# Tuning a nanobody against a DUF4280 protein

The target was a DUF4280 domain-containing protein from Eubacteriales: MANPMVQTAQCTCSFGMTPAMMMVTSQMTVTMGGMPAATIMDGAPMSNIPTFGMCTNPANPAVAAATAAALGTPTPAPCLPATVSWVPGCPTIMVCGKPLLNNNSRLICSYGGVIQPLMTPAITVTTP

The starting binder was this nanobody: QVQLQESGGGLVQPGGSLRLSCAASGFTLSDYDNYWVRQAPEKGLEWVSTIKVILGGIYYKESVKGRFTVSRDNAKNTLYLQMNSLKPEDAAQYYCATINPLSLYEPGYYRGQGTQVTVSS

Predicted structure:
Amino acid sequence: MANPMVQTAQCTCSFGMTPAMMMVTSQMTVTMGGMPAATIMDGAPMSNIPTFGMCTNPANPAVAAATAAALGTPTPAPCLPATVSWVPGCPTIMVCGKPLLNNNSRLICSYGGVIQPLMTPAITVTTP
Amino acid sequence: QVQLQESGGGLVQPGGSLRLSCAASGFTLSDYDNYWVRQAPEKGLEWVSTIKVILGGIYYKESVKGRFTVSRDNAKNTLYLQMNSLKPEDAAQYYCATINPLSLYEPGYYRGQGTQVTVSS
């Protein structure tokens, strides 16, 4: 069993230094646990998914540049998420015509990071 | 089988201290990113502190920096949060959580049931 992602759910990135709070913009009418439920449309960078602080993945050009400037010493760079699209954890549950996100959902960053939910405030609501 | 168990919460006066523990069984904490997260009725879910697998980086929410210290005892497979100079706004249910940063599979994370911290005079 899983919990739905809603407004203010915390997310992490595998190469990010700190979690980020997700913002729901796709719809505001369906709530779970008192907050708007997130859908697969809530993956836009710096809108739905803010920075994870610093990125450590050398596949990120900013990390590669910072590392080169440090003469090869691995050096993090500021995270600017390059999110692609959510893979929903419960694709059969729809909110306003779009699949709902739950804490088994994954969002891919083009710089190679896997974004996944850490915790959602909707802990009293369950999904498949 | 796999479990995280928080303990150490309680009632404390403003300015007081508490140490929270999160004991893990069924998996090795140091293979995962470790997090402390809190939830209070008036506030949503707030991230508090992190130990990352990569480089062992330790990070704090700005409002707790200098007052809280996260640590891990790998021999006991236990995560700790030392909370000093507690304020009423720190009162919350505190959860430990772990994320496998290398996993694309379910379950990629584990979460405890929480321990309550109450700050009152």

The site combined the target's strands, around Q10, T12 and V114 to M119, with neighbouring loops, including S14 to P19. The nanobody met it with all three CDR loops and with framework residues such as L45, W47 and Y95. Numbering runs sequentially along each chain and follows no antibody scheme.

All structures and binding outcomes here were computed, and none was measured. Each candidate was built on the baseline, the best design up to that point.

## 1. Y35V

In the binder's CDR1, Y35 rested against target T12, P19 and L118. With valine there, predicted binding was far weaker, and the starting design remained the baseline. No reliable pose emerged, so the contacts could not show why.

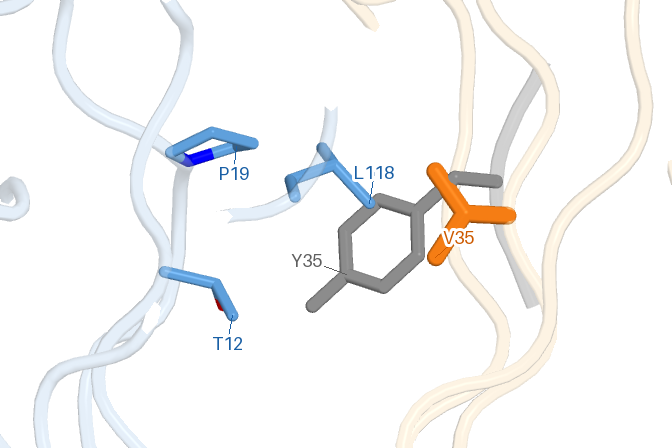
Y35V beside target T12, P19 and L118, with the old side chain in gray, the new one in orange and target residues in blue. Dashes in these pictures mark polar contacts in a single prediction; the description keeps to bonds found in a majority of the models.

## 2. L55N/I99V/N100S/L104Y

L55 in CDR2 had no steady partner. In CDR3, I99 touched target Q116 and L118, the N100 backbone hydrogen-bonded to Q116, and L104 lay against target V114.

The combination was a poorer predicted binder and was dropped. Its pose was uncertain. Disturbing several CDR3 contacts at once may have loosened the fit, but no single mutation could be blamed.

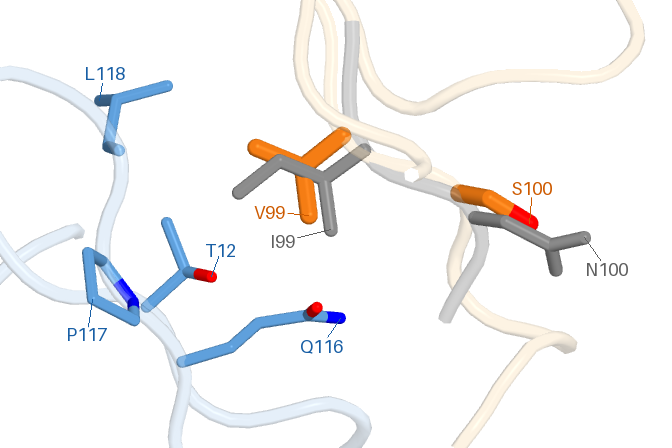
I99V and N100S with target T12, Q116, P117 and L118.

## 3. Y59R

The ring of Y59, in CDR2, lay against target loop residues M17 and T18. Arginine brought a predicted gain and entered the baseline.

R59 kept both partners, plausibly because arginine's long carbon stem can pack while its charged tip stays in water. Elsewhere, binder Q39 and K52 gained packing with target P121 and G16 respectively, while binder P101 left target S14. The benefit may have come from this shift in fit.

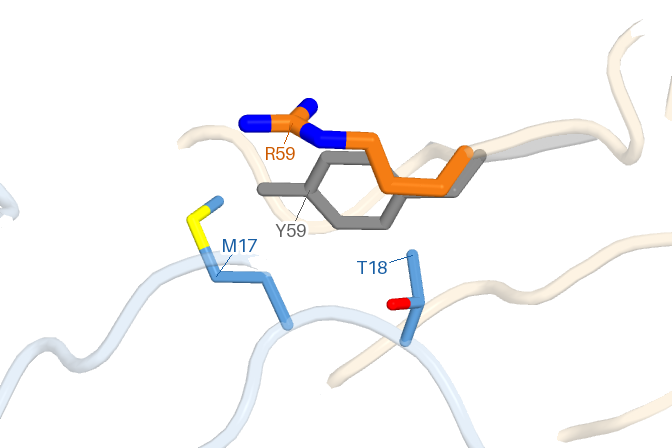
Y59R next to target M17 and T18.

## 4. I99Q

I99 in CDR3 sat on the target strand carrying Q116 and L118. Glutamine left predicted binding about the same, so isoleucine stayed.

Q99 preserved that packing and hydrogen-bonded to target T12 and the backbone of P117. A polar group must shed water to enter an interface, and the new bonds may only have repaid that cost.

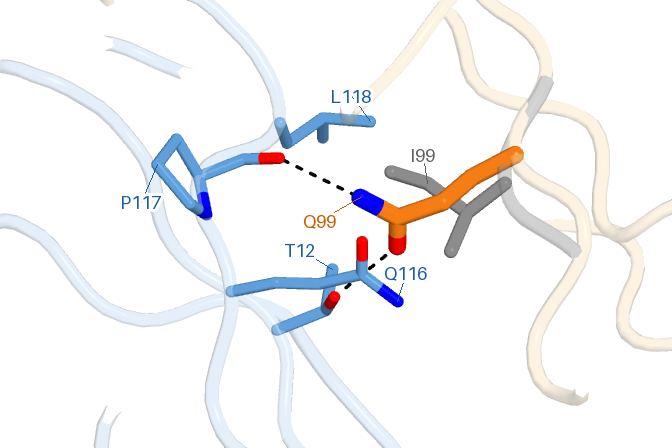
I99Q among target T12, Q116, P117 and L118.

## 5. T50H/N100E/S103G/G108H

T50 in CDR2 only grazed target P19. In CDR3, N100 bonded through its backbone to target Q116, S103 brushed target R106 and Q116, and G108 just reached R106. Together, the mutations were predicted to stabilize the complex, and all four were carried forward.

H108 packed against target N104 and R106, hydrogen-bonding to the latter, while the binder's unchanged E106 formed a salt bridge with that arginine. E100 kept the backbone bond, and H50 and G103 made only light contact. Closer engagement of this target loop was a plausible cause, though the credit belonged to the set.

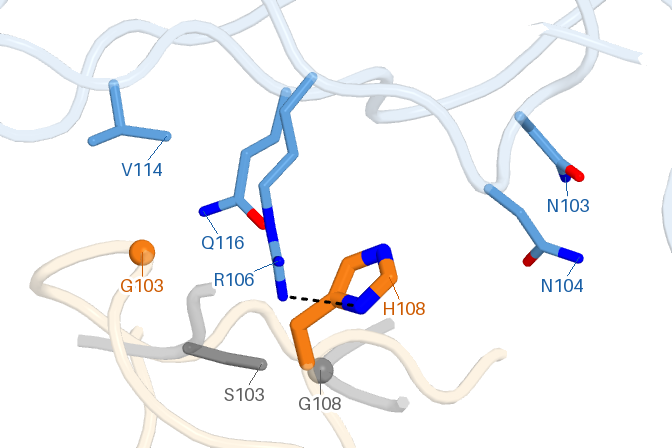
G108H and S103G with target N103, N104, R106, V114 and Q116.

## 6. L55F/I99M/G103A/E106R

In this baseline, CDR2's L55 touched target T56. Within CDR3, I99 contacted target T12, Q116 and L118, G103 skimmed the surface, and E106 paired with target R106. The result was a large predicted loss, and the set was discarded.

F55 moved to target F15, and M99 and A103 both made contacts, but the salt bridge vanished and binder H108 lost its hold on target N104 and R106. Repulsion between the new arginine and the target's may have contributed, although that mutation was never tested alone.

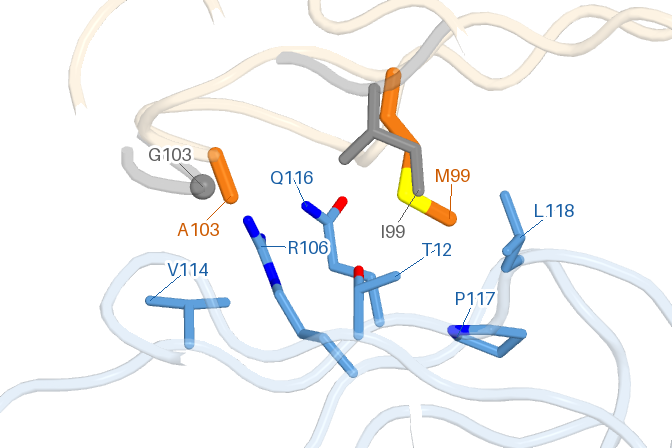
I99M and G103A with target T12, R106, V114 and Q116 to L118.

## 7. Y35S

CDR1's Y35 now leaned on target T12 and L118. The serine variant was a better predicted binder and became the baseline.

S35 touched only L118, but binder H50 settled onto target P19, and the backbone of framework L45 hydrogen-bonded to target T8 and Q10. Some contacts went, including binder H108's hydrogen bond to target R106. Removing the ring may have let the framework seat better. Valine's poor showing on the starting design suggested that polarity or shape mattered as well as size.

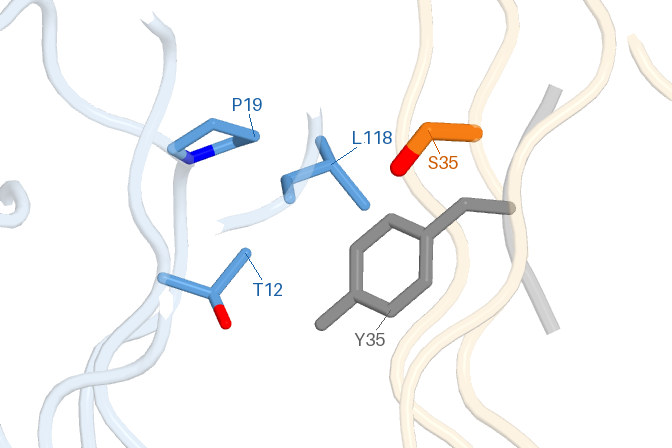
Y35S facing target T12, P19 and L118.

## 8. K52R/L102V/G103E/Y109P

K52 in CDR2 hydrogen-bonded to the backbone of target C13, S14 and G16. In CDR3, L102 made only glancing contact, the G103 backbone bonded to target R106, and Y109 packed and bonded with target N103. Predicted binding was weaker, and the baseline stood.

R52 missed C13, V102 had no steady partner, and P109 touched target L118 in place of N103. E103 formed a salt bridge with target R106, but binder E106 lost its own. Any of these exchanges could have contributed.

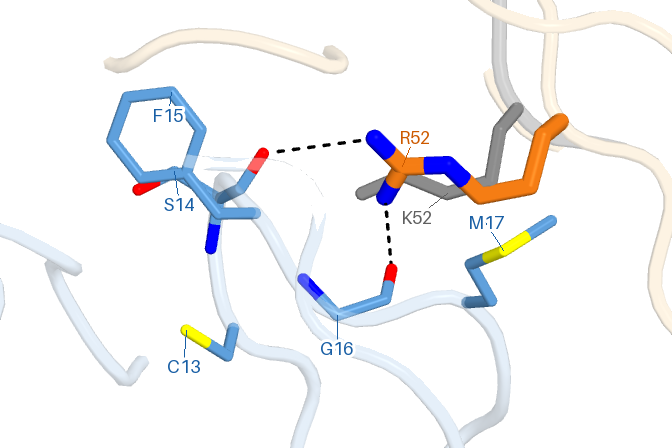
K52R at the target stretch from C13 to M17.

## 9. Y109D

This mutation replaced the CDR3 tyrosine that packed against and hydrogen-bonded to target N103. It was predicted to be tolerated, with no gain to carry forward.

D109 had no steady contact, and target R106 lost both its salt bridge to binder E106 and its packing with H108. These interactions apparently added little in this setting.

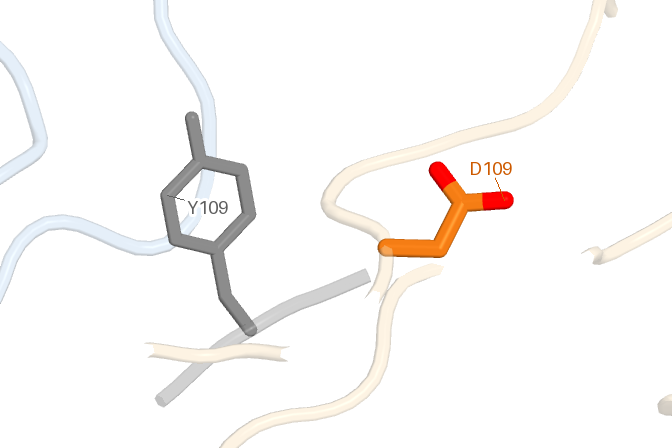
Y109D, with the old binder laid onto the new pose and no target residue close enough to draw.

## 10. H108Q

H108 in CDR3 lay against target N104 and R106, with a hydrogen bond to N104. Predicted binding hardly moved with glutamine, and histidine was retained.

Q108 packed against target R106 and hydrogen-bonded to it. Both side chains are polar and of similar reach, which probably let one stand in for the other.

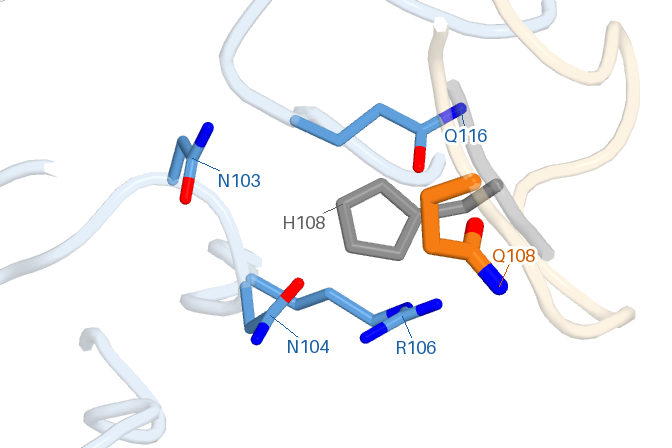
H108Q near target N103, N104, R106 and Q116.

## 11. S35L

The small S35 of CDR1 contacted target L118. Leucine was predicted to be severely damaging, so serine stayed.

L35 reached target P19 as well as L118, while binder H108 lost its packing on target R106. Bulk alone was an unlikely explanation, since the larger tyrosine had outperformed valine. The position seemed to disfavor branched aliphatic side chains relative to those bearing a hydroxyl, though the contacts did not reveal why.

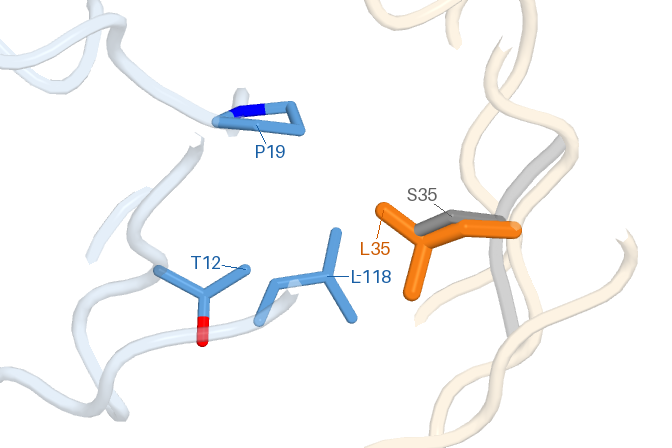
S35L with target T12, P19 and L118.

## 12. Y109F

Phenylalanine removed only the hydroxyl from CDR3's Y109, the partner of target N103. The candidate was neither a better nor a poorer predicted binder and was not adopted.

The ring still lay on N103, but the hydrogen bond disappeared, as did the salt bridge from binder E106. As with aspartate at this position, both looked dispensable.

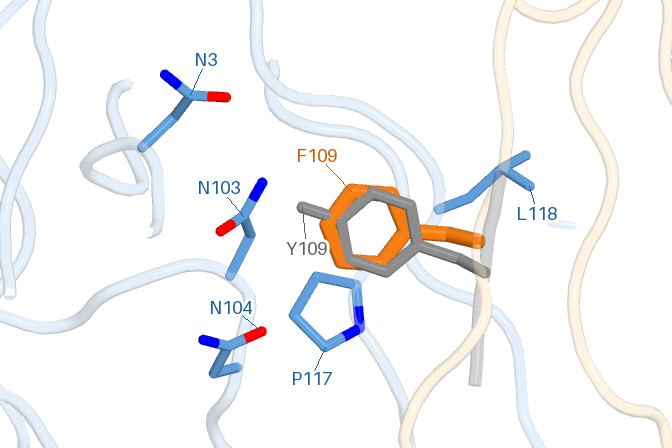
Y109F amid target N3, N103, N104, P117 and L118.

## 13. T98R

Near the start of CDR3, T98 made marginal contact with target L118. Arginine was predicted to destabilize the complex and was left out.

R98 found no steady partner, and its neighbours A97 and I99 lost packing with target L118 and Q116 respectively. Despite new contacts from binder V37 and Y109, the long charged side chain may have unsettled the base of the loop.

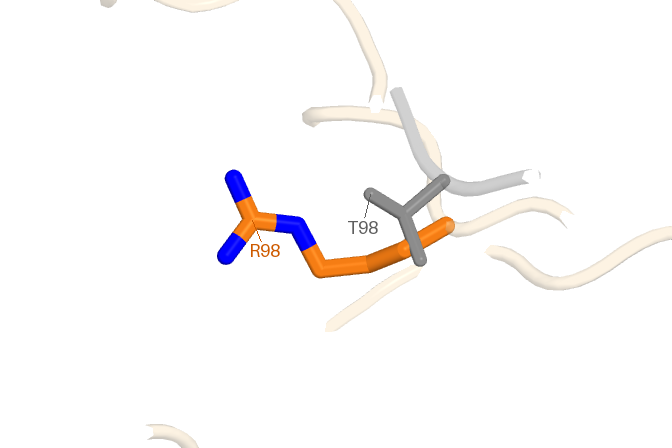
T98R, with no target residue near enough to be shown.

## 14. H50S

H50 in CDR2 rested on target P19. Shortening it to serine produced a predicted loss, leaving the baseline unchanged.

S50 no longer held contact with the target, and binder K52 lost its bond to the backbone of target S14. Aromatic rings often pack well against proline, so histidine probably supplied a surface that serine could not.

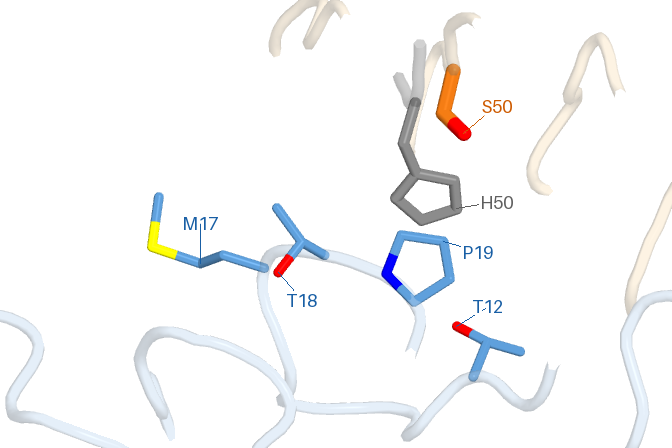
H50S opposite target T12, M17, T18 and P19.

## 15. K52L

CDR2's K52 donated hydrogen bonds to the target backbone at C13, S14 and G16. The leucine variant was a far poorer predicted binder and was set aside.

It could not be placed on the target with confidence. Lysine's charged amine can engage several backbone carbonyls at once, whereas leucine's side chain can bond to none, so an anchor had probably been removed.

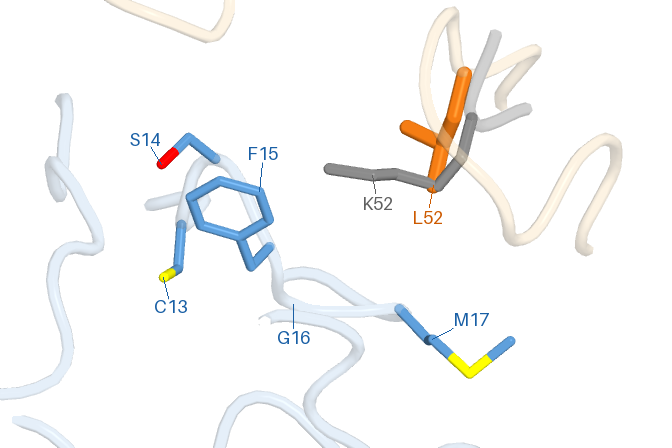
K52L alongside target C13 to M17.

## 16. L102D

L102 in CDR3 only brushed target S14 and V114. Aspartate was predicted to be roughly neutral, and leucine was kept. D102 touched the same residues just as lightly, suggesting that this position was too peripheral for its chemistry to matter much.

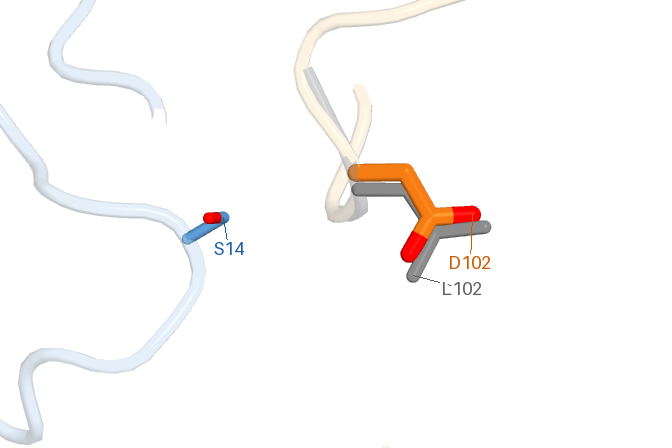
L102D close to target S14.

## 17. G103L

G103 in CDR3 used its backbone to hydrogen-bond with target R106. Predicted binding was weaker with leucine, which was not kept.

L103 packed against target V114 and Q116, but the backbone bond was gone. Alanine had made that bond in candidate 6, while glutamate lacked it in candidate 8, so larger side chains may have pushed the loop out of position.

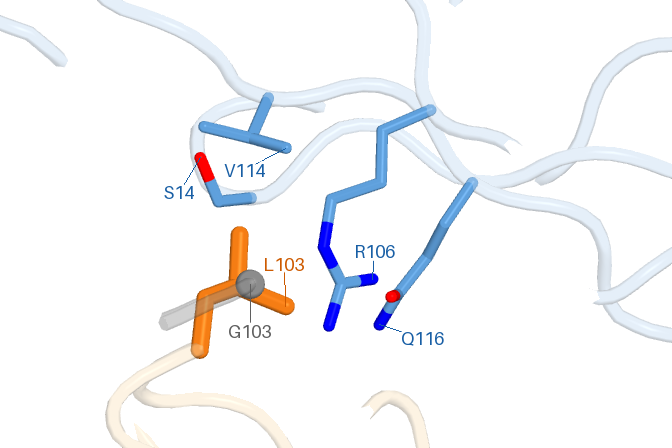
G103L with target S14, R106, V114 and Q116.

## The best design and what this target wants

Candidate 7 was the best overall, and a far better predicted binder than the start. It carried Y35S/T50H/Y59R/N100E/S103G/G108H and had a confidently modelled interface.

Its sequence was: QVQLQESGGGLVQPGGSLRLSCAASGFTLSDYDNSWVRQAPEKGLEWVSHIKVILGGIRYKESVKGRFTVSRDNAKNTLYLQMNSLKPEDAAQYYCATIEPLGLYEPHYYRGQGTQVTVSS

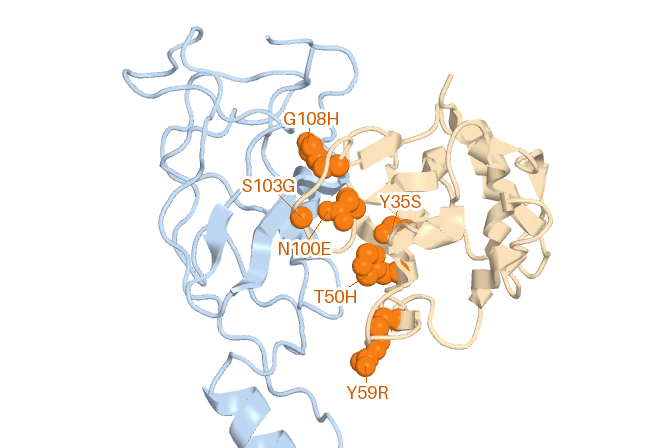
The final complex, with the target in pale blue, the binder in pale orange and side chains that differ from the start as orange spheres.

The predictions favor a binder whose CDR2 grips the target from C13 to P19. That means lysine at 52 to bond with the backbone, histidine at 50 to cover P19, and arginine at 59 along M17 and T18. In CDR1, serine is the preferred residue at 35, beside target L118.

The framework supplies a largely hydrophobic face. Binder V37, L45, Y95 and R111 gather around target M119, W47 covers target T18 and P19, and the L45 backbone bonds to target T8 and Q10. These positions were never mutated, so their importance rests on the modelled contacts alone.

In CDR3, the predictions favor packing on target Q116 and L118 with isoleucine or glutamine at 99, glycine at 103, and histidine or glutamine at 108 near target R106. Binder positions 102 and 109 were more forgiving, and the salt bridge from binder E106 could go without a predicted penalty.

The binder residues to avoid are valine or leucine at 35 and leucine at 52, followed by serine at 50, arginine at 98 and leucine at 103. Extra contact alone was a poor guide: leucines at 35 and 103 both added packing, yet both weakened predicted binding.